# Antibody replacements against a DUF1488 family protein

The target is a DUF1488 family protein from *Rhizorhabdus wittichii*.

Target sequence: MNHRPAGGIEIFPATAGWATDEDGIRVQGRSAEGPFTVLITRAGLAALVGRDRCELSAPMAWTLFERFSAKIAALIEREHAARPASSIRIDYADVERVG

Starting antibody Fv, with heavy chain (HC) and light chain (LC) each numbered sequentially: VH: EVKLEESGGGLVQPGGSMKLSCAASGFSRIFLEIDWVRQSPEKGLEWVAEILRLLLGDAIHYAESVKGRFTVSRDDSKSSVYLQMNSLRAEDTGIYYCSGWTEPYWGQGTLVTVSA VL: QVVLTQSPGIMSASPGEKVTITCSASSSVLRVYWFQQKPGTSPKLWIYSGNILASGVPARFRGSGSGTSYSLTISRMEAEDAATYYCQQHSEDAFTFGGGTKLEIK

Structure prediction before any mutation:
Amino acid sequence: MNHRPAGGIEIFPATAGWATDEDGIRVQGRSAEGPFTVLITRAGLAALVGRDRCELSAPMAWTLFERFSAKIAALIEREHAARPASSIRIDYADVERVG
Amino acid sequence: EVKLEESGGGLVQPGGSMKLSCAASGFSRIFLEIDWVRQSPEKGLEWVAEILRLLLGDAIHYAESVKGRFTVSRDDSKSSVYLQMNSLRAEDTGIYYCSGWTEPYWGQGTLVTVSA
Amino acid sequence: QVVLTQSPGIMSASPGEKVTITCSASSSVLRVYWFQQKPGTSPKLWIYSGNILASGVPARFRGSGSGTSYSLTISRMEAEDAATYYCQQHSEDAFTFGGGTKLEIK
């Protein structure tokens, strides 16, 4: 807890890679229950900045992922808490639901 | 179709002030991610400041070399971002670009010369 | 803030030569981006997220590295590759550029 983000999860940005078949960034995390993976789609990242799902280029998606890691970690934590799983997908609708 | 256009540059004395404008046309949402980048022969490209609209509010950040002297703002009604530069120094001389930090969203630049 | 130091500042290469440009960070960064700029034009994104080539960039270019040490490599120099190359990093509170490497054709 003392060195973890609020909510008891930790995200490892250095593990992030592009998932071509799912059009997004896949990254590894860890919770008290163990390791998990997260796929954040390009459309999900677009929603985070208030863009339509088709406006975000891949370089811009990487920039947002890298620059706003704290906000992304908070989103991942919320989704992990709502749907605990070893593999989590965050898409446009998931981000828009938070509003 | 998306276009960024910088303006407001010119000659100014050390200690003076100047306001640069970055006007966006095409898609109004493009200026959600605007950076100011300057270029000089001595330093090359140097990031200056950003204003980025996020779902949870704006992110505004400055390079250490300009903190306290420069202010970024925007006016959505004019699809414009501004850079207010105060207490200008000779080392602030350069071409100032506004950029969406990916192609094709770089402007052509506006020259600022700070000279006695 | 992270300082990026590029080496060399200026270099020349003959057609067909392998070129390596380095970018060192003052502290560990996740990835670097590379920009190409020719005189009289705005910079162009060349390599993003460490090793992904931007659209239209020839396959002879490669990005590599991790932590504090990154490089851009051209496997075989072409005349059109003569330009200034900048590395860039993104952090939560800043973008920073390296000082640039001017690459000239012999």

All structures and outcomes here come from a structural model and remain unverified predictions.

## HC R53P

What does proline do at this CDR-H2 position?

HC R53P scores level with the starting design, which remains the baseline. Arginine and proline both only graze target V49, so this side chain seems to contribute little. Elsewhere, HC E33 gains packing against target R51, while HC R29 loses its salt bridge to target E55 and LC Y33 its packing against target E66.

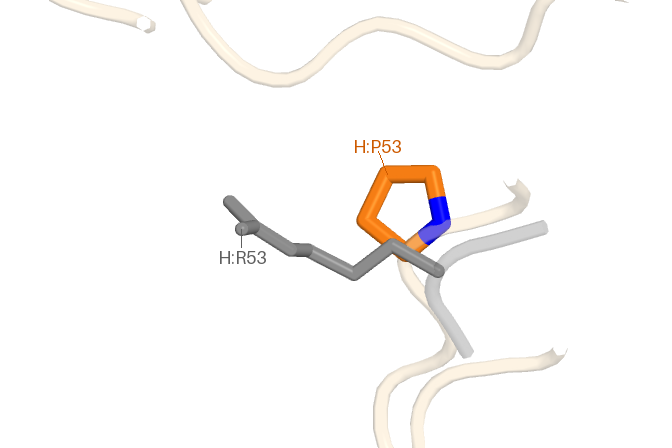
HC R53P, with no target residue near enough to draw; close-ups show old side chains in gray, new ones in orange and target residues in blue. The close-ups each come from a single predicted structure, whose polar contacts are dashed; only those that persist from model to model count as bonds in the text.

## HC R29S/E50G and LC R31L/F95L

How do these four replacements fare together?

The mutant scores far below the baseline and cannot be placed reliably on the target. In the baseline, HC R29 and HC E50 form salt bridges with target E55 and R67, respectively. LC R31 hydrogen-bonds to the backbone of target A16, and LC F95 rests against target R67. Removing so much polar pairing may be the cause, but no single replacement can be blamed.

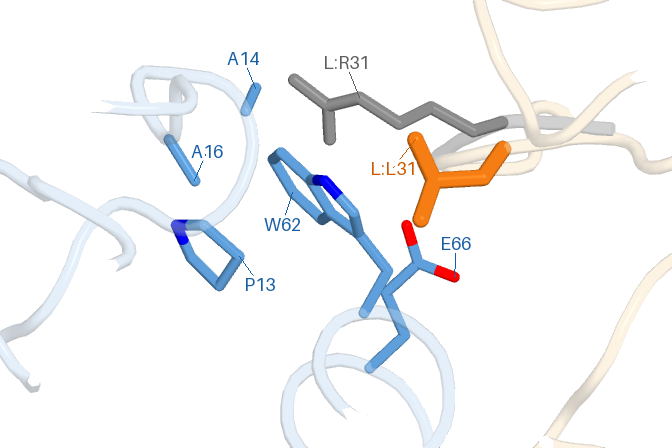
LC R31L overlaid on the baseline, with target P13, A14, A16, W62 and E66.

## LC R31P

How does CDR-L1 respond to proline?

LC R31P is predicted to diminish binding. Arginine reaches the backbone of target A16 and lies along target W62 and E66. Proline cannot donate a hydrogen bond and also constrains the loop, either of which might explain why the mutant has no dependable pose.

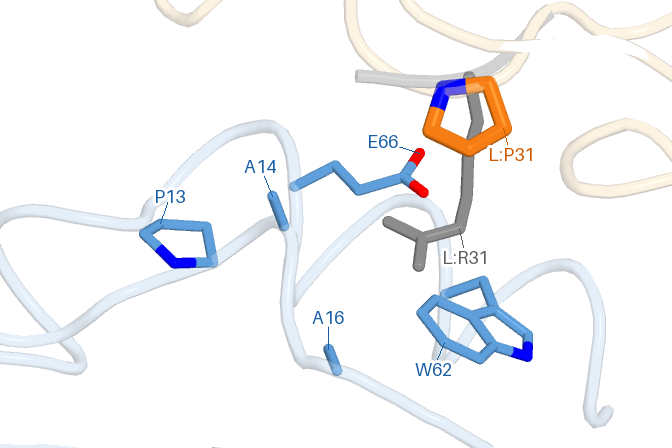
LC R31P overlaid on the baseline, with target P13, A14, A16, W62 and E66.

## HC R53Q and LC L30W/Y33F/E92I

What follows from changing three loops at once?

The mutant ranks worse, and its placement is uncertain. Tryptophan adds bulk where LC L30 meets target P13 and A14, and phenylalanine lacks the hydroxyl that links LC Y33 to target E66. HC R53 hardly contacts the target, and LC E92 bonds to target R67 through its backbone. Their separate effects are unresolved.

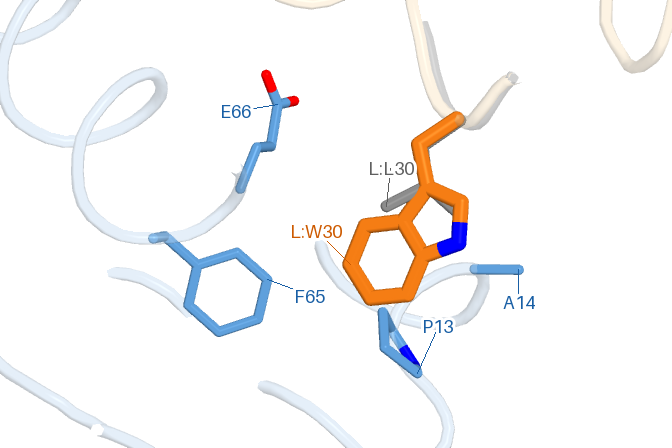
LC L30W overlaid on the baseline, with target P13, A14, F65 and E66.

## LC R31N

Can asparagine stand in for this arginine?

LC R31N ranks about even with the baseline and is not kept. Asparagine gives up target A16 and W62 but hydrogen-bonds to target E66. Nearby, LC Y33 gains a hydrogen bond to target T63 while losing its packing against target E66. The new polar contacts may offset the losses.

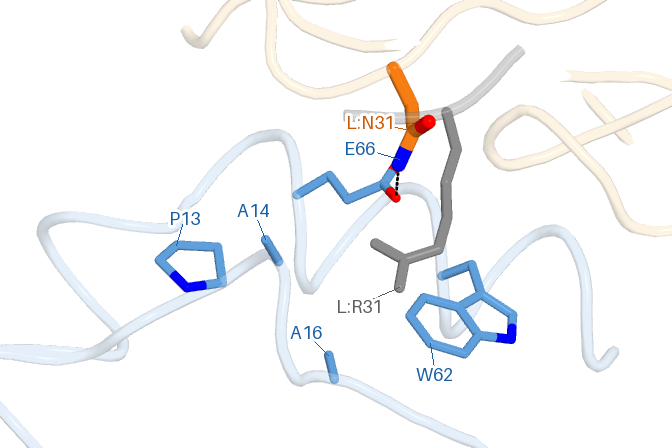
LC R31N with target P13, A14, A16, W62 and E66.

## HC A59L

What does a larger side chain do here in CDR-H2?

Predicted affinity is lower with HC A59L, and the model finds no trustworthy pose. The alanine has no consistent contact with the target, so the contacts offer no explanation.

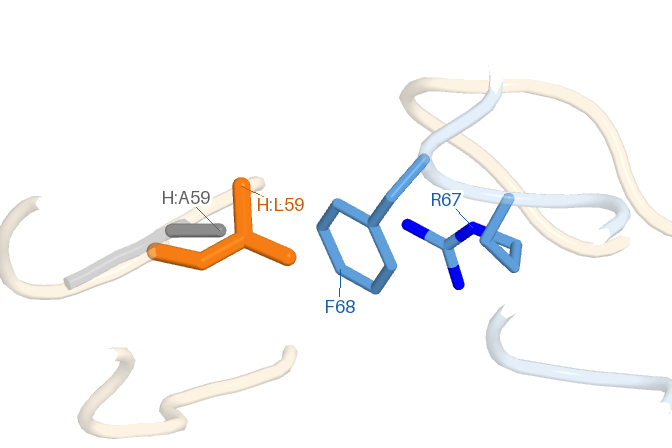
HC A59L overlaid on the baseline, with target R67 and F68.

## HC E33W and LC S49M/E92D/F95W

How does a set containing two new tryptophans compare?

It is inferior by the score, with no reliable placement. HC E33W removes a salt bridge to target R51. Larger side chains also replace LC S49, beside target W62, and LC F95, beside target R67, while LC E92D shortens a residue whose backbone bonds to that arginine. Crowding is possible, but no replacement is isolated.

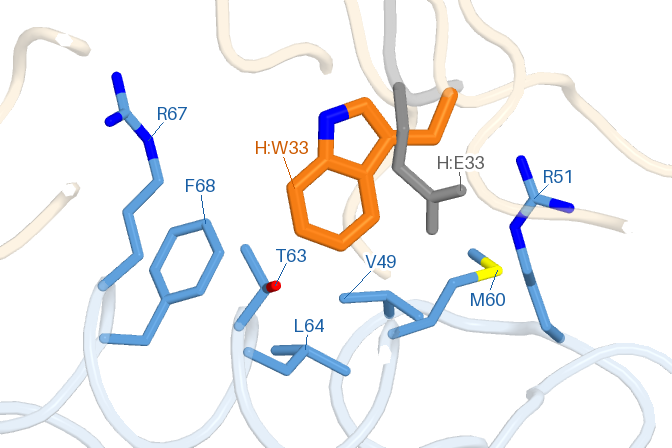
HC E33W with target V49, R51, M60, T63, L64, R67 and F68.

## LC L30W/R31D/S91D/E92H

What happens when CDR-L1 and CDR-L3 change together?

The mutant ranks far worse, and its pose is unresolved. LC R31D puts a negative charge where arginine lies against target E66, which could cause repulsion. The other replacements alter LC L30, beside target P13 and A14, and LC S91 and E92, whose backbones hold target R67. Any of them could contribute.

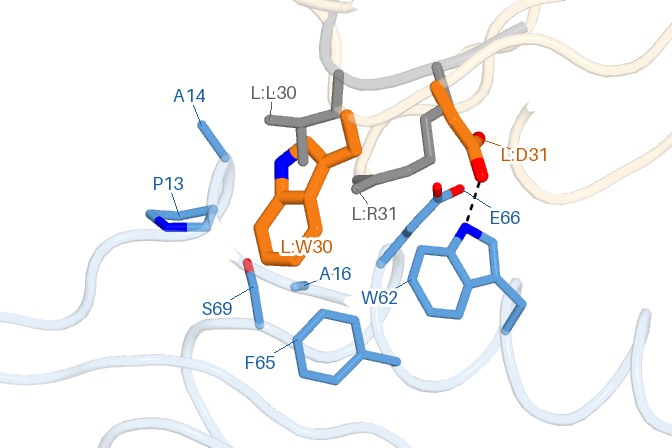
LC L30W/R31D with target P13, A14, A16, W62, F65, E66 and S69.

## LC Y48D

What does aspartate do at this framework position?

LC Y48D scores below the baseline and yields no dependable pose. The tyrosine covers target A58, P59 and W62, a largely nonpolar patch. A short, charged side chain probably cannot replace that broad ring.

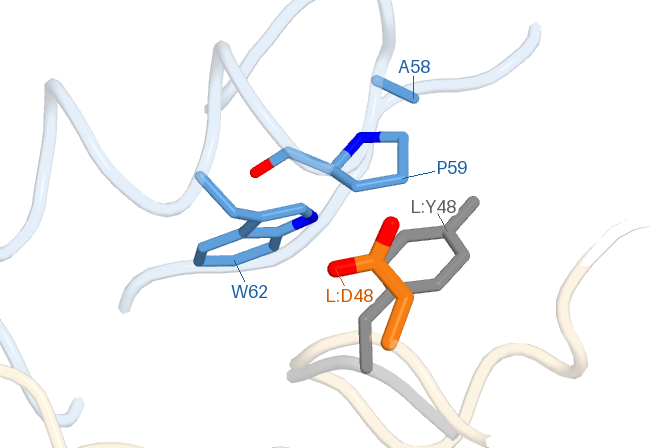
LC Y48D overlaid on the baseline, with target A58, P59 and W62.

## HC W101L

How does leucine compare with tryptophan in CDR-H3?

HC W101L is predicted to boost binding and becomes the baseline. Tryptophan lies against target M60 and T63, whereas leucine makes no lasting contact. HC L32 now meets target M60, HC T102 meets target P59, and HC E33 switches its salt bridge from target R51 to R67. Although HC L55 loses a backbone hydrogen bond to target L48, removing the large ring may let neighboring residues settle more favorably.

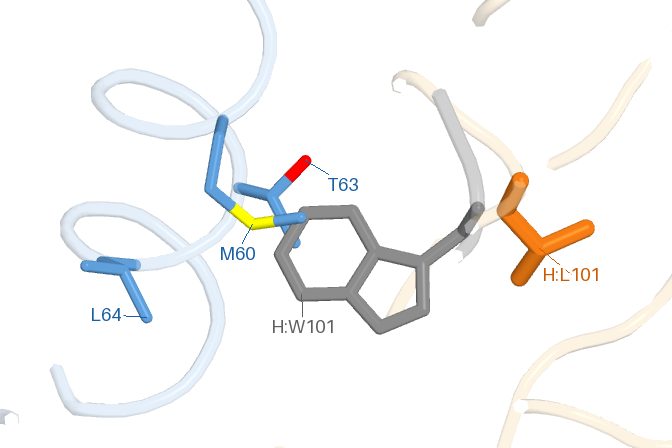
HC W101L with target M60, T63 and L64.

## LC E92D

Does shortening this CDR-L3 acid matter?

LC E92D ranks worse than the new baseline. Aspartate keeps the backbone hydrogen bond to target R67, but neighboring LC S91 loses its own. The side chain may therefore influence how the loop presents its backbone.

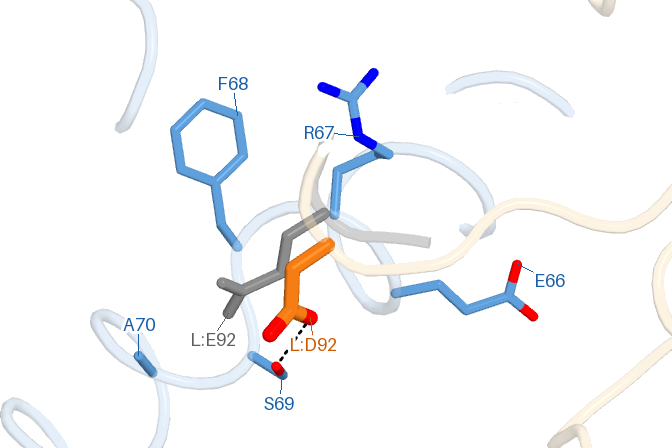
LC E92D with target E66, R67, F68, S69 and A70.

## HC E33F

What comes of exchanging this CDR-H1 acid for a ring?

HC E33F is superior by the score and is carried forward. Glutamate's salt bridge to target R67 gives way to phenylalanine nestling against target V49, M60 and L64, a nonpolar cluster that plausibly suits the ring better. HC E103 also gains a salt bridge to target R51, and HC L55 regains its backbone bond to target L48. The earlier tryptophan here came with other replacements, so it does not establish a size limit.

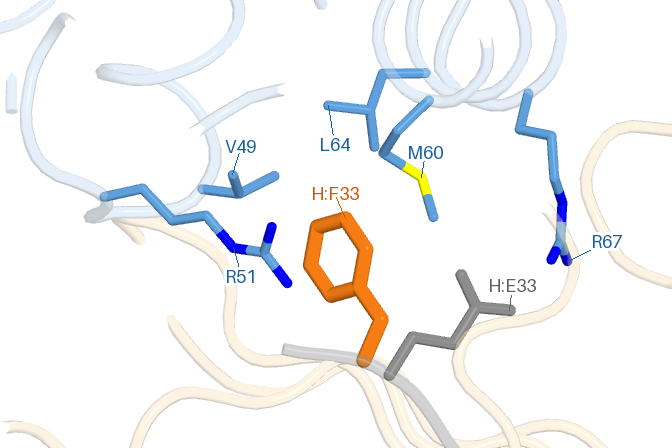
HC E33F with target V49, R51, M60, L64 and R67.

## HC T102F

How does phenylalanine fare in CDR-H3?

Predicted affinity is higher with HC T102F, which joins the baseline. Threonine touches target P59 and hydrogen-bonds to target T63. Phenylalanine gives up that bond and lies against both residues, suggesting that broader nonpolar coverage is worth more here. LC Y33 also recovers packing against target E66.

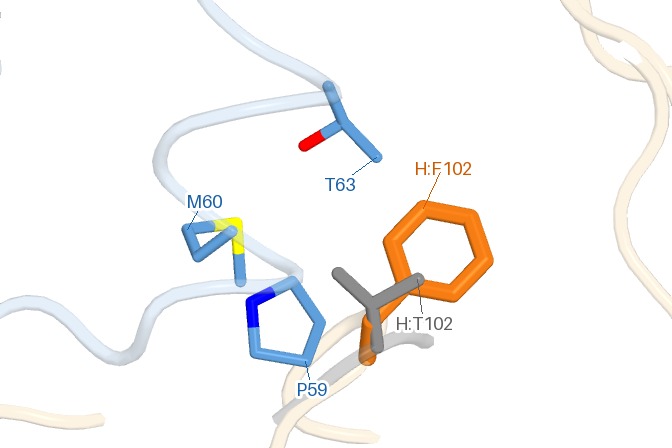
HC T102F with target P59, M60 and T63.

## HC L54T/L55R/L101E and LC F95H

What is the effect of these four polar replacements?

The mutant is inferior by the score. HC R55 trades leucine's contact with target L48 for a hydrogen bond to the backbone of target A47, and HC E101 forms a salt bridge with target R51. HC T54 still meets target V49 and F68, while LC H95 hydrogen-bonds to target R67 in place of packing against it.

However, HC F33 loses target V49 and L64, and HC F102 loses target T63. That lost packing may outweigh the new polar bonds.

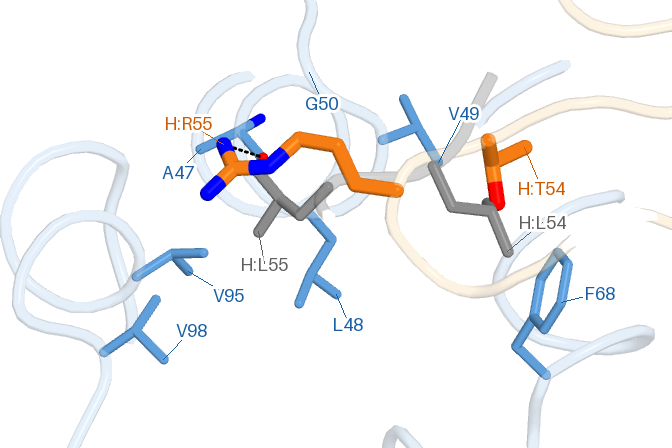
HC L54T/L55R with target A47, L48, V49, G50, F68, V95 and V98.

## HC F31N/L55R/L101D and LC L30N

How does this overlapping set compare?

It scores above the baseline, and all four replacements are kept. HC R55 again bonds to the backbone of target A47. HC D101, unlike leucine, forms a salt bridge with target R51 and touches target M60. HC N31 only brushes target R51, where phenylalanine had no consistent contact, and LC N30 keeps leucine's contacts with target P13 and A14. HC F102 gains target M60, while HC R29 loses target E55.

This mutant retains HC L54 and LC F95, which may help explain its difference from the preceding one. No single replacement can take the credit.

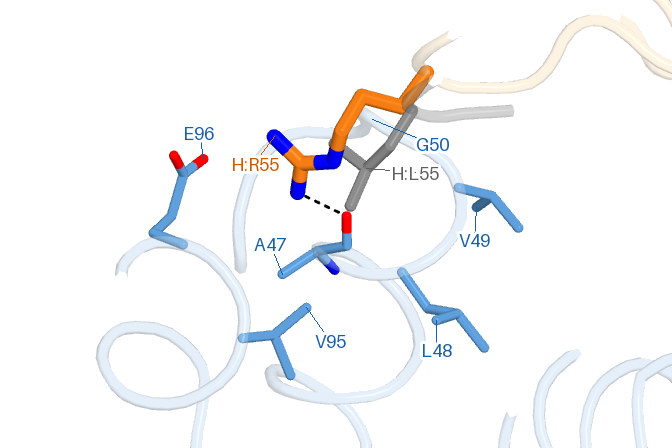
HC L55R with target A47, L48, V49, G50, V95 and E96.

## LC R31F

Can an aromatic ring take this arginine's place?

LC R31F is predicted to diminish binding. In the current baseline, arginine hydrogen-bonds to the backbone of target P13 and forms a salt bridge with target E66. Phenylalanine preserves the packing against target W62 and E66 but makes neither polar bond. Together with asparagine's even result, this suggests that the position needs a hydrogen-bond donor.

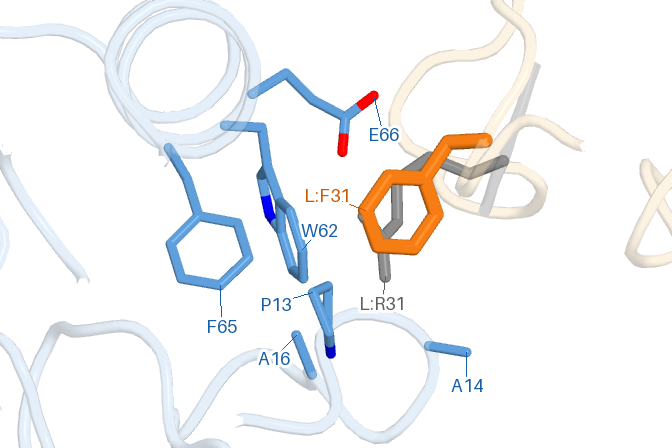
LC R31F with target P13, A14, A16, W62, F65 and E66.

## HC L54I

Does side-chain branching matter at this CDR-H2 position?

HC L54I leaves predicted affinity essentially unchanged, and leucine stays. Both isomers rest against target V49 and F68, which seem to accept either shape.

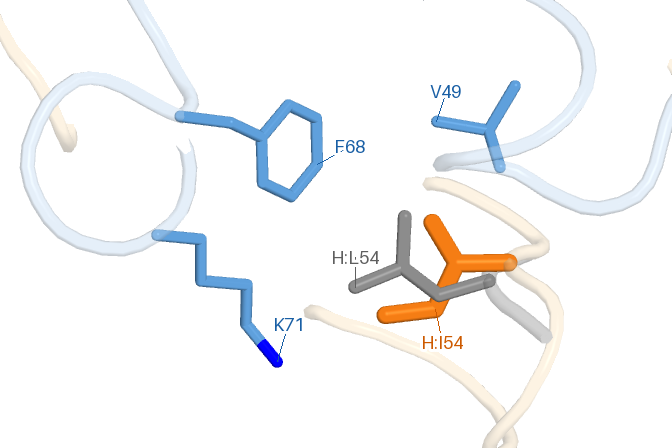
HC L54I with target V49, F68 and K71.

## LC S49N

What does an amide do in place of this CDR-L2 serine?

LC S49N scores below the baseline and is dropped. Both side chains contact target W62, so the contacts do not explain the difference.

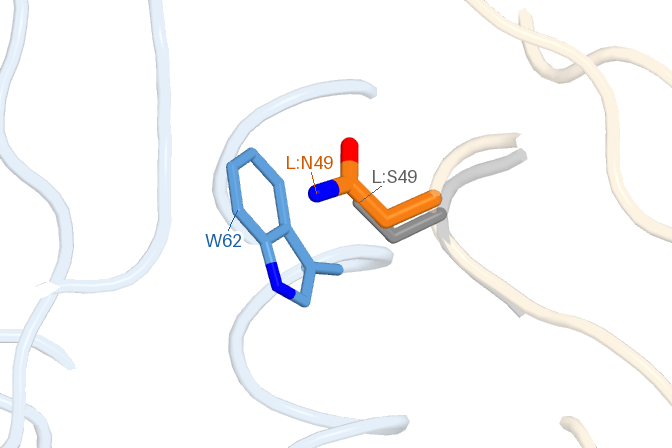
LC S49N with target W62.

## The resulting design and what the target favors

The best design carries HC F31N/E33F/L55R/W101D/T102F and LC L30N. It ranks far better than the start, and its interface is predicted with moderate confidence.

Final sequence: VH: EVKLEESGGGLVQPGGSMKLSCAASGFSRINLFIDWVRQSPEKGLEWVAEILRLRLGDAIHYAESVKGRFTVSRDDSKSSVYLQMNSLRAEDTGIYYCSGDFEPYWGQGTLVTVSA VL: QVVLTQSPGIMSASPGEKVTITCSASSSVNRVYWFQQKPGTSPKLWIYSGNILASGVPARFRGSGSGTSYSLTISRMEAEDAATYYCQQHSEDAFTFGGGTKLEIK

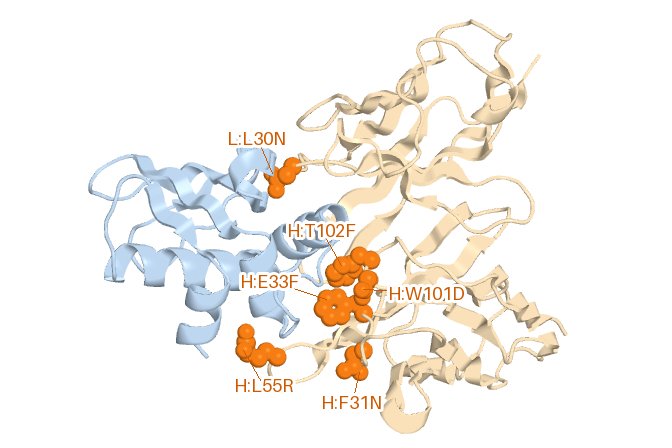
The whole final complex, with the target in pale blue, the binder in pale orange and side chains that differ from the start as orange spheres.

The predictions favor aromatic cover for the target's nonpolar surfaces. HC F33 lies against target V49, R51 and M60, HC F102 against target M60, T63 and L64, and LC Y48 against target A58, P59 and W62. At HC 54, leucine or isoleucine suits target V49 and F68.

Around these surfaces, the predictions favor matched polar partners. Target E66 pairs with the hydrogen-bond donors LC R31 and Y33. Target R67 pairs with HC E50 and the backbones of LC S91 and E92. HC D101 complements target R51, and HC R55 reaches the backbone of target A47, although these two are supported only as part of a group. HC R29 ends up near the like-charged target R51, a possible weakness.

The predictions argue against proline or phenylalanine at LC 31, aspartate at LC 48 or LC 92, asparagine at LC 49, leucine at HC 59 and tryptophan at HC 101. They also suggest avoiding new polar bonds that come at the expense of the central nonpolar packing.